# Redesigning a nanobody against an Rv3235 family protein

The target is an Rv3235 family protein from Nocardiopsis, possibly a single domain of it: MPRPHPPRRPSAIRHHRIQGAWSPRQVARLAQLTAEVLAGERTPVQVEPLLEPRPYSMLCRRAGAFRERTRPRVLRTWVHPQGPSVAEVAALIGCGRRRRVLAFRLARKDGMWVCTDLETDVGKS

The starting nanobody, numbered sequentially along its chain: QVQLVESGGGLAKPGGSLRLSCVATGTLILIKTLGWYRQAPGKDRELVAEITILGSTNYADSVKGRFTISRDDAKNAVYLQMSDLKSEDTAVYYCNIKRWKESGPTVSEKDYWGQGTRVTVSS

Structure prediction before any mutation:
Amino acid sequence: MPRPHPPRRPSAIRHHRIQGAWSPRQVARLAQLTAEVLAGERTPVQVEPLLEPRPYSMLCRRAGAFRERTRPRVLRTWVHPQGPSVAEVAALIGCGRRRRVLAFRLARKDGMWVCTDLETDVGKS
Amino acid sequence: QVQLVESGGGLAKPGGSLRLSCVATGTLILIKTLGWYRQAPGKDRELVAEITILGSTNYADSVKGRFTISRDDAKNAVYLQMSDLKSEDTAVYYCNIKRWKESGPTVSEKDYWGQGTRVTVSS
Repeated sequence: MPRPHPPRRPSAIRHHRIQGAWSPRQVARLAQLTAEVLAGERTPVQVEPLLEPRPYSMLCRRAGAFRERTRPRVLRTWVHPQGPSVAEVAALIGCGRRRRVLAFRLARKDGMWVCTDLETDVGKS
Repeated sequence: QVQLVESGGGLAKPGGSLRLSCVATGTLILIKTLGWYRQAPGKDRELVAEITILGSTNYADSVKGRFTISRDDAKNAVYLQMSDLKSEDTAVYYCNIKRWKESGPTVSEKDYWGQGTRVTVSS
């Protein structure tokens, strides 16, 4: 059986946290990672540091809900600023032939940007 | 074939209130924003208020603090509560829904518009 020591590193997902201002690349990265969880291409724990508990729980419940074996693509993002420390992002996601909308809210907390709300058009039944 | 039906316009006195309603019929997918625009005679159509699917809002400076946008997802409706009305608020008000549209390698917007509801504020 393996001896699971936590890997010795400064952060489990150092490239996945959004830091500083909202760069388009970092916003697209967050959208891509969460879309991958929804498509079943990424485990939710890999993105946990980027989300508060409530949106993380929603994401866990909907992991794989896109029901596509094609890796999703972020086609477009749109940022709606709500002040210096809060923004809403909408992302159009392509997954095979299907199109989905992912929306999330980013807030600056303790010097870092974190997702505080997440909604998608999947799993509404 | 999405249709938007506005109601609630009419005549108001300065300082008065009106509530505009817009109900969407048909299949509406990939929504980006819902909102209200207005056009006074001889002027360009301008954004009044918009709301996103997570509830983030944007208001024209001229209506901040006086107008409130809201939505009711169960009814596919968007509302504009107008308070402290002024003569400069006189216009035709249009309901707008923007959705994402993919066209080959590009992503753009498609707008749906209502036919408009007139608001007149007489001094």

All structures here are predictions, and whether a change strengthened, weakened or preserved binding was likewise computed, not measured.

## K32I

With K32I in the binder's CDR1, predicted binding was stronger. Lysine had rested against W78, on one of the target's strands, and isoleucine kept that contact. A branched hydrocarbon plausibly suits the indole ring better than a flexible, charged chain does. Elsewhere, the binder's E50 gained a hydrogen bond to target H80, while its L30 lost touch with target R100. This variant became the running best.

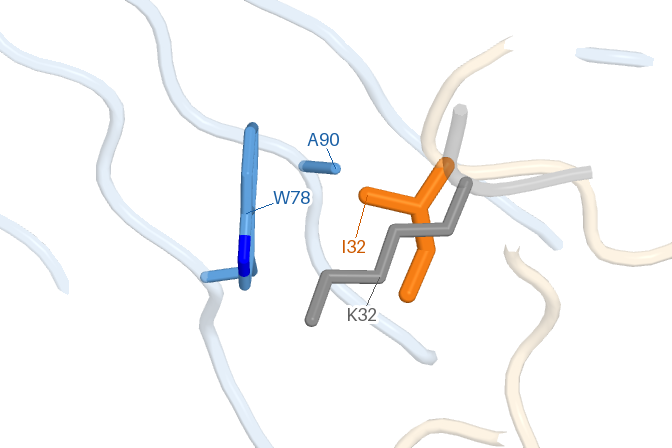
K32I beside target W78 and A90, with the old side chain in gray, the new one in orange and target residues in blue. Here and below, any dashes link polar atoms that lie close in one sampled model; the description keeps to bonds found in a majority of the models.

## L30G

L30G, also in CDR1, ranked about level with the running best. Leucine had lain against target R99 and V101, whereas glycine only grazed V101. The neighboring binder residue I29 picked up a contact with R99, which may have made up for the missing side chain. Leucine was retained.

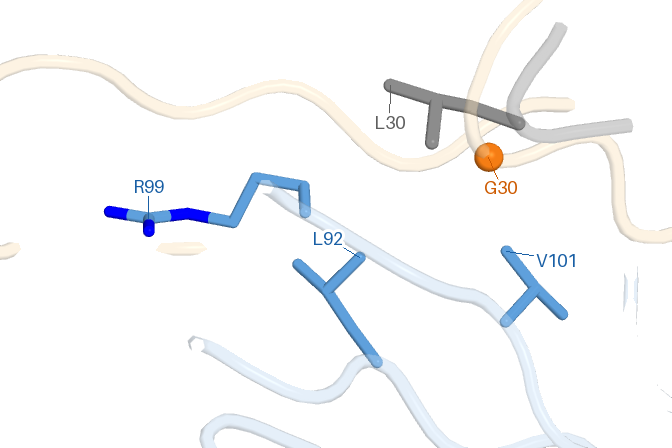
L30G with target L92, R99 and V101.

## I32S

The predicted effect of I32S was strongly negative. The model could no longer place the binder with confidence, leaving no new contacts to examine. Isoleucine and the original lysine both offer target W78 several aliphatic carbons, and serine is probably too short and polar to cover the ring. Position 32 remained isoleucine.

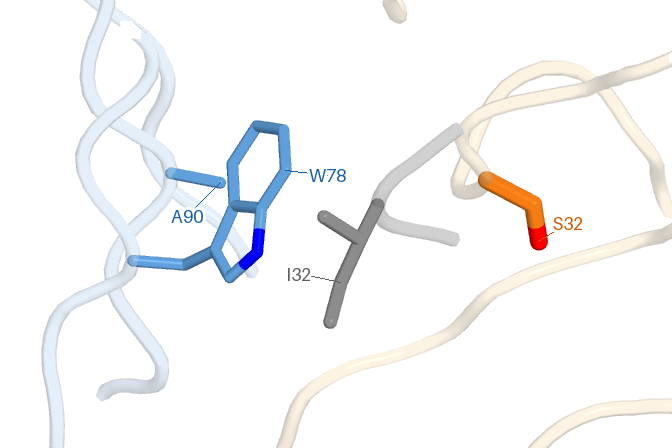
I32S laid onto the earlier design's pose, with target W78 and A90.

## V107E

V107E, in CDR3, was far inferior by the score and was discarded. Valine had sat against target R76 and formed a backbone hydrogen bond to it; the glutamate variant had no reliable docked structure. An acid beside an arginine looks attractive, but valine favors an extended backbone and provides a compact nonpolar surface, and those properties may matter more along this strand.

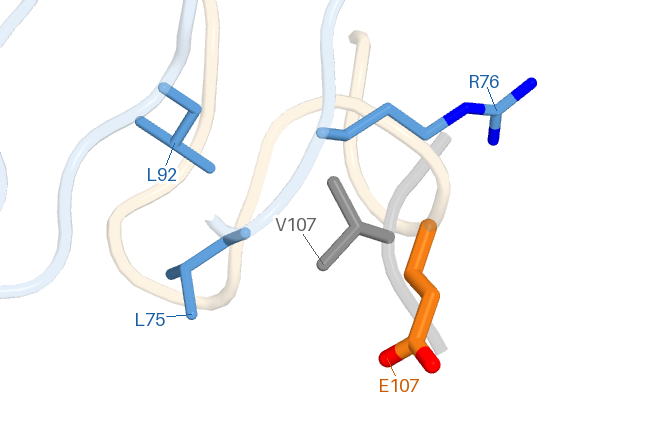
V107E superimposed on the earlier design's pose, with target L75, R76 and L92.

## S108G

The CDR3 change S108G left predicted binding essentially unchanged. Serine had only brushed target R76, and glycine made no consistent contact with the target. This side chain seems to have contributed little, despite sitting next to the binder's V107. The running best stayed as it was.

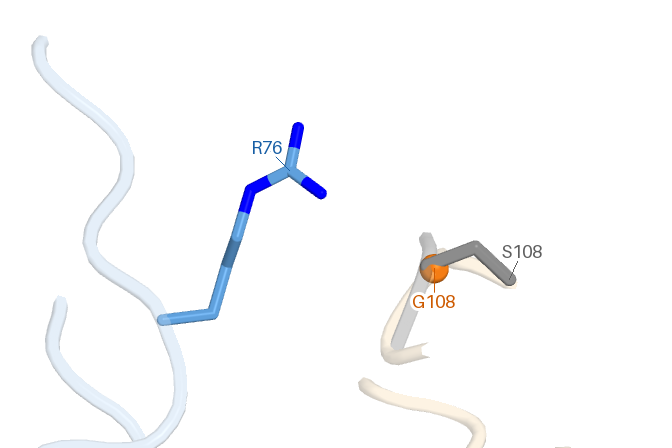
S108G near target R76.

## V107R

Predicted binding was much weaker with V107R, and no dependable binding mode emerged. Arginine could be repelled by target R76, but repulsion would not explain the glutamate result. The simpler inference is that a long, charged side chain of either sign is a poor substitute for valine at this backbone contact. Valine stayed.

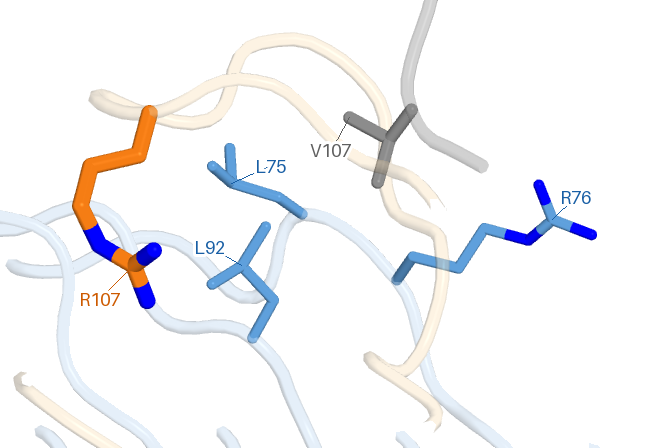
V107R laid onto the earlier design's pose, with target L75, R76 and L92.

## W100Y

W100Y, in the binder's CDR3, ranked far worse and was dropped. Tryptophan had spread across target R76, T77, W78, A90, A91 and L92, a patch with considerable nonpolar surface. With tyrosine, the placement of the binder became uncertain. The ring's different shape or its hydroxyl may fit that patch badly; being aromatic was not enough.

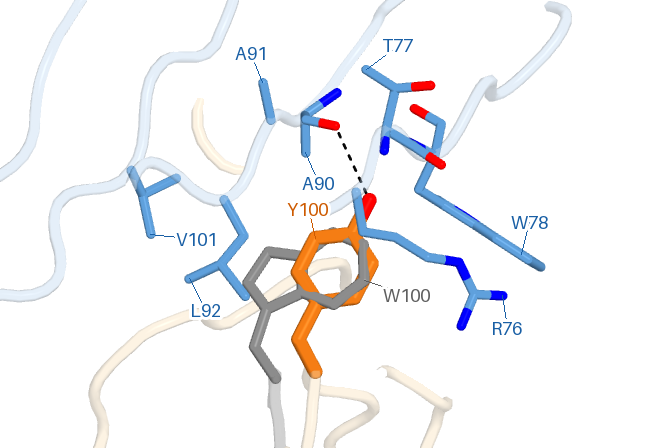
W100Y with target R76, T77, W78, A90, A91, L92 and V101.

## I53R/K101R

Together, I53R in CDR2 and K101R in CDR3 had a positive predicted effect. Isoleucine 53 had touched only target A103. Arginine kept that contact, reached target V101, formed a salt bridge with target E119 and made a backbone hydrogen bond to target E88. The binder's T57 also gained a backbone hydrogen bond to target Q82.

Binder position 101 had no lasting target contact as either lysine or arginine. The contacts therefore point toward position 53, but the changes were not tested separately. Both entered the running best.

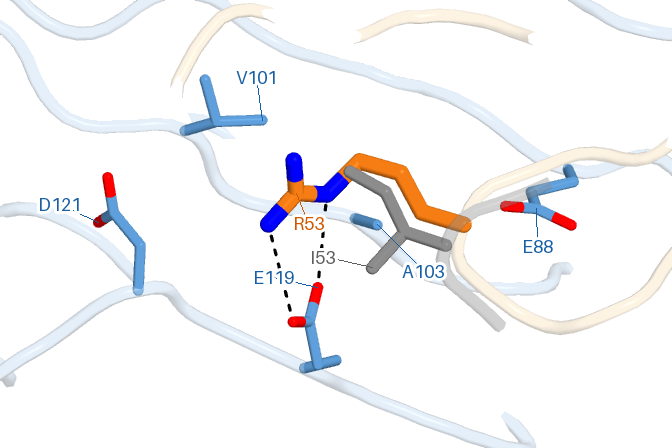
I53R with target E88, V101, A103, E119 and D121.

## I29D

The variant carrying I29D in CDR1 was superior by the score and became the running best. Isoleucine had leaned on the target's loop residues D121 and K124, while aspartate made no persistent contact. The binder's L30 regained a contact with target R99, and its R53 lost the backbone hydrogen bond to target E88.

These shifts do not clearly explain the gain. Aspartate may simply be more comfortable than isoleucine at an exposed position near several positive charges.

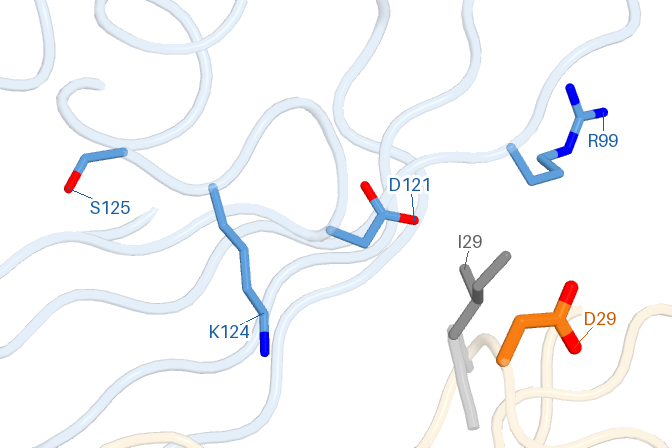
I29D with target R99, D121, K124 and S125.

## I31D/E102Y

Combining I31D in CDR1 with E102Y in CDR3 made predicted binding weaker. Isoleucine 31 had no regular partner on the target, and aspartate only skimmed target V101. Tyrosine 102 still lay against target R99 but could not reproduce glutamate's salt bridge to it. The binder's R53 also came close to the like-charged target K124.

The lost salt bridge is a plausible cause, although the paired changes leave that unproven. Neither was kept.

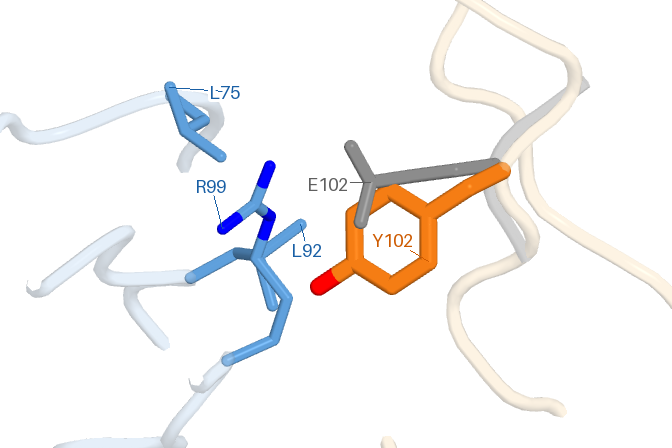
E102Y with target L75, L92 and R99.

## R53K/W100V

R53K in CDR2 and W100V in CDR3 together ranked better. Like arginine, lysine 53 touched target A103, and the backbone hydrogen bond to target E88 returned, though lysine's charge sat near target K124. Valine 100 covered much less than tryptophan, keeping target W78 and L92 but giving up R76, T77 and A90.

Around them, binder L30 reached target R100, binder T33 met target H80, and binder V107 met target W78, while binder E109 lost a salt bridge to target R76. A smaller residue at binder position 100 may have let its neighbors settle closer, but neither change can be credited alone. Both were carried forward.

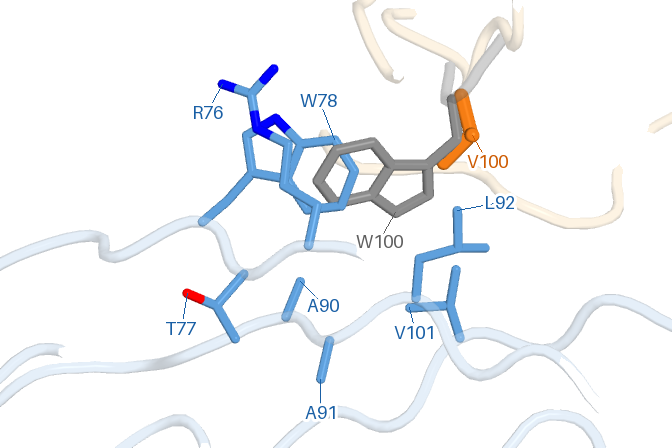
W100V with target R76, T77, W78, A90, A91, L92 and V101.

## V100Y

Predicted binding fell sharply with V100Y. Valine had touched target W78 and L92; tyrosine kept L92 but traded W78 for target R99. The contact between binder T33 and target H80 disappeared, as did the backbone hydrogen bond from binder K53 to target E88.

Size alone cannot explain this, because the larger tryptophan was tolerated earlier. Both tryptophan and valine engaged W78, so tyrosine's shape or polar tip may keep it from doing the same. The running best kept valine.

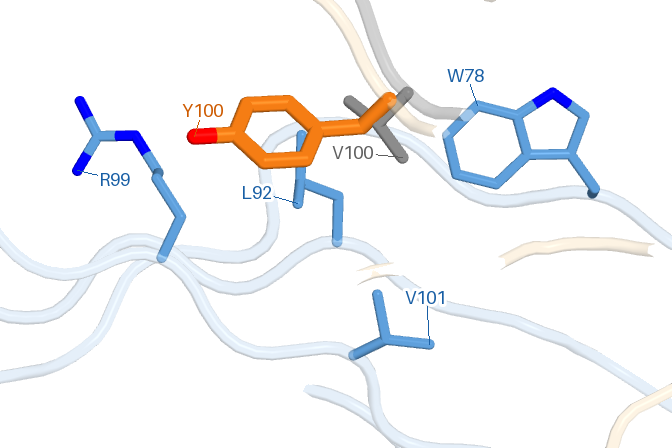
V100Y with target W78, L92, R99 and V101.

## L30H

L30H in CDR1 proved far inferior by the score and was set aside. Leucine had nestled against target R99, R100 and V101, and the histidine variant could not be docked convincingly. Since glycine was tolerated here in an earlier background, losing leucine's contacts is probably not the whole explanation. A rigid, polar ring may fit this spot worse than no side chain at all.

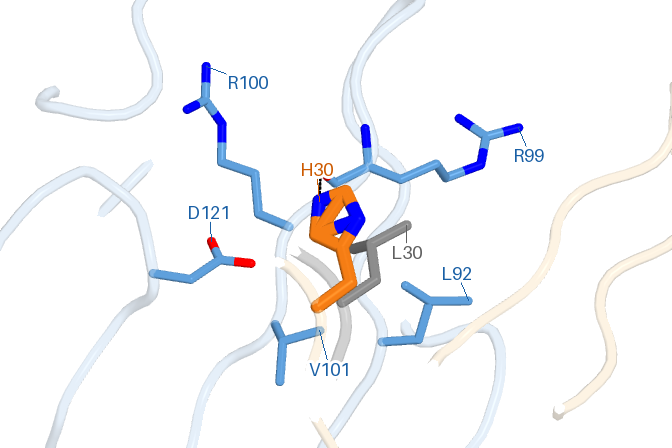
L30H with target L92, R99, R100, V101 and D121.

## G55K

G55K in CDR2 made no appreciable difference to the ranking. Glycine and lysine both had only glancing contact with target E88 and R105. The added charge found no salt bridge, which suggests that the side chain points mostly into solvent. Glycine remained in the running best.

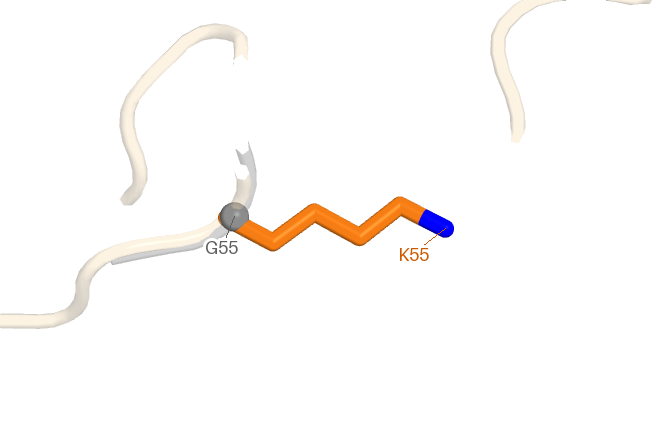
G55K, with no target residue close enough to be drawn.

## L54R/V100L

The predicted effect of L54R in CDR2 with V100L in CDR3 was severely negative, and the variant had no trustworthy pose. Leucine 54 had been seated among target E88, A103, F104, R105, D117 and E119, with backbone hydrogen bonds to E88 and R105. Valine 100 had touched target W78 and L92.

Despite the nearby acids, arginine may be unable to fit leucine's niche beside target R105. Leucine at binder position 100 could also have disturbed the fit, and the two effects cannot be separated. Neither change was adopted.

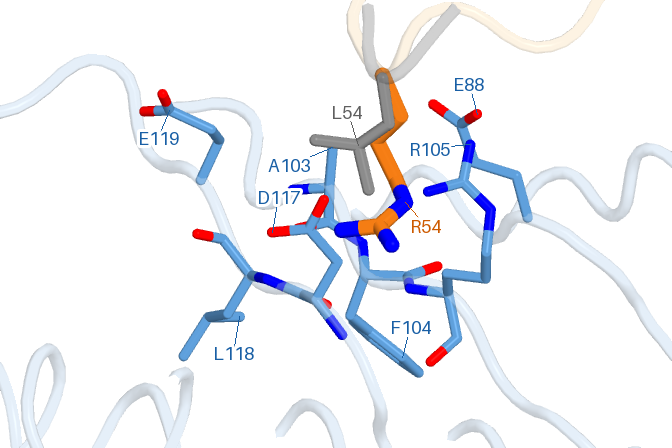
L54R superimposed on the earlier design's pose, with target E88, A103, F104, R105, D117, L118 and E119.

## L30I/K53T

Pairing L30I in CDR1 with K53T in CDR2 gave much weaker predicted binding, with the binder's position left unresolved. Leucine 30 had contacted target R99, R100 and V101, while lysine 53 had touched target A103 and bonded through its backbone to target E88.

Both replacements branch close to the backbone, which might crowd the interface. However, isoleucine, which branches the same way, was accepted at position 53 in the starting design, so the cause remains unclear. Both changes were rejected.

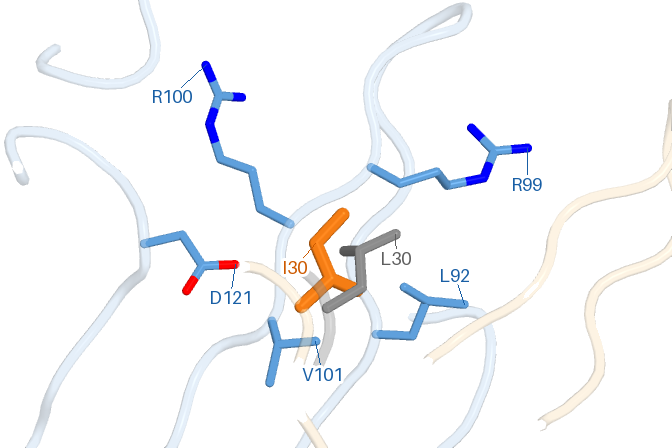
L30I laid onto the earlier design's pose, with target L92, R99, R100, V101 and D121.

## The resulting design

The best design overall was the variant produced by R53K/W100V. It differed from the start by I29D/K32I/I53K/W100V/K101R, ranked far better, and had a confidently predicted interface.

Its sequence: QVQLVESGGGLAKPGGSLRLSCVATGTLDLIITLGWYRQAPGKDRELVAEITKLGSTNYADSVKGRFTISRDDAKNAVYLQMSDLKSEDTAVYYCNIKRVRESGPTVSEKDYWGQGTRVTVSS

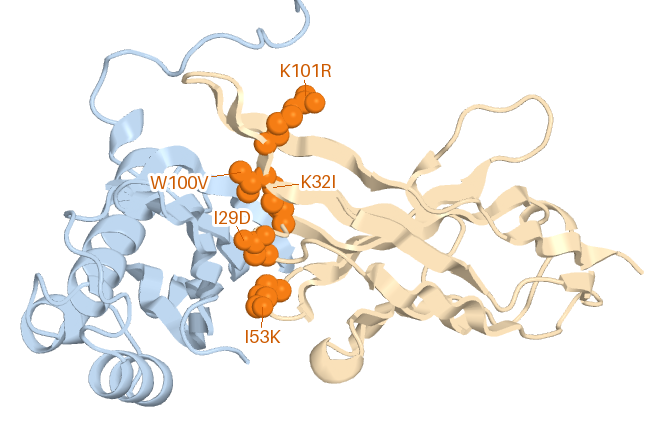
The whole final complex, with the target in pale blue, the binder in pale orange and side chains that differ from the start as orange spheres.

## What this target wants from a binder

The predictions favor nonpolar side chains against the target's strands around W78 and L92. Binder I32 covered W78, while binder V100 and V107 each touched both, with V107 also bonding through its backbone to target R76. Tryptophan was workable at binder position 100 too. Avoid serine at binder position 32, tyrosine at 100, and glutamate or arginine at 107.

They also favor preserving the CDR2 network around target E88, which received hydrogen bonds from binder T52, K53, L54 and S56. Leucine at 54 had extensive contacts, including a backbone bond to target R105, and binder T57 added one to target Q82. Lysine or arginine at 53 looks suitable, although each arrived alongside another change, as did the unfavorable threonine at 53 and arginine at 54.

Near target R99, the models support keeping glutamate at binder position 102 for its salt bridge, though it was never changed alone. Binder position 30 accepted leucine or glycine but not histidine, and aspartate was preferred to isoleucine at 29. Binder positions 55 and 108 lay at the margins, where the changes tried had little predicted effect.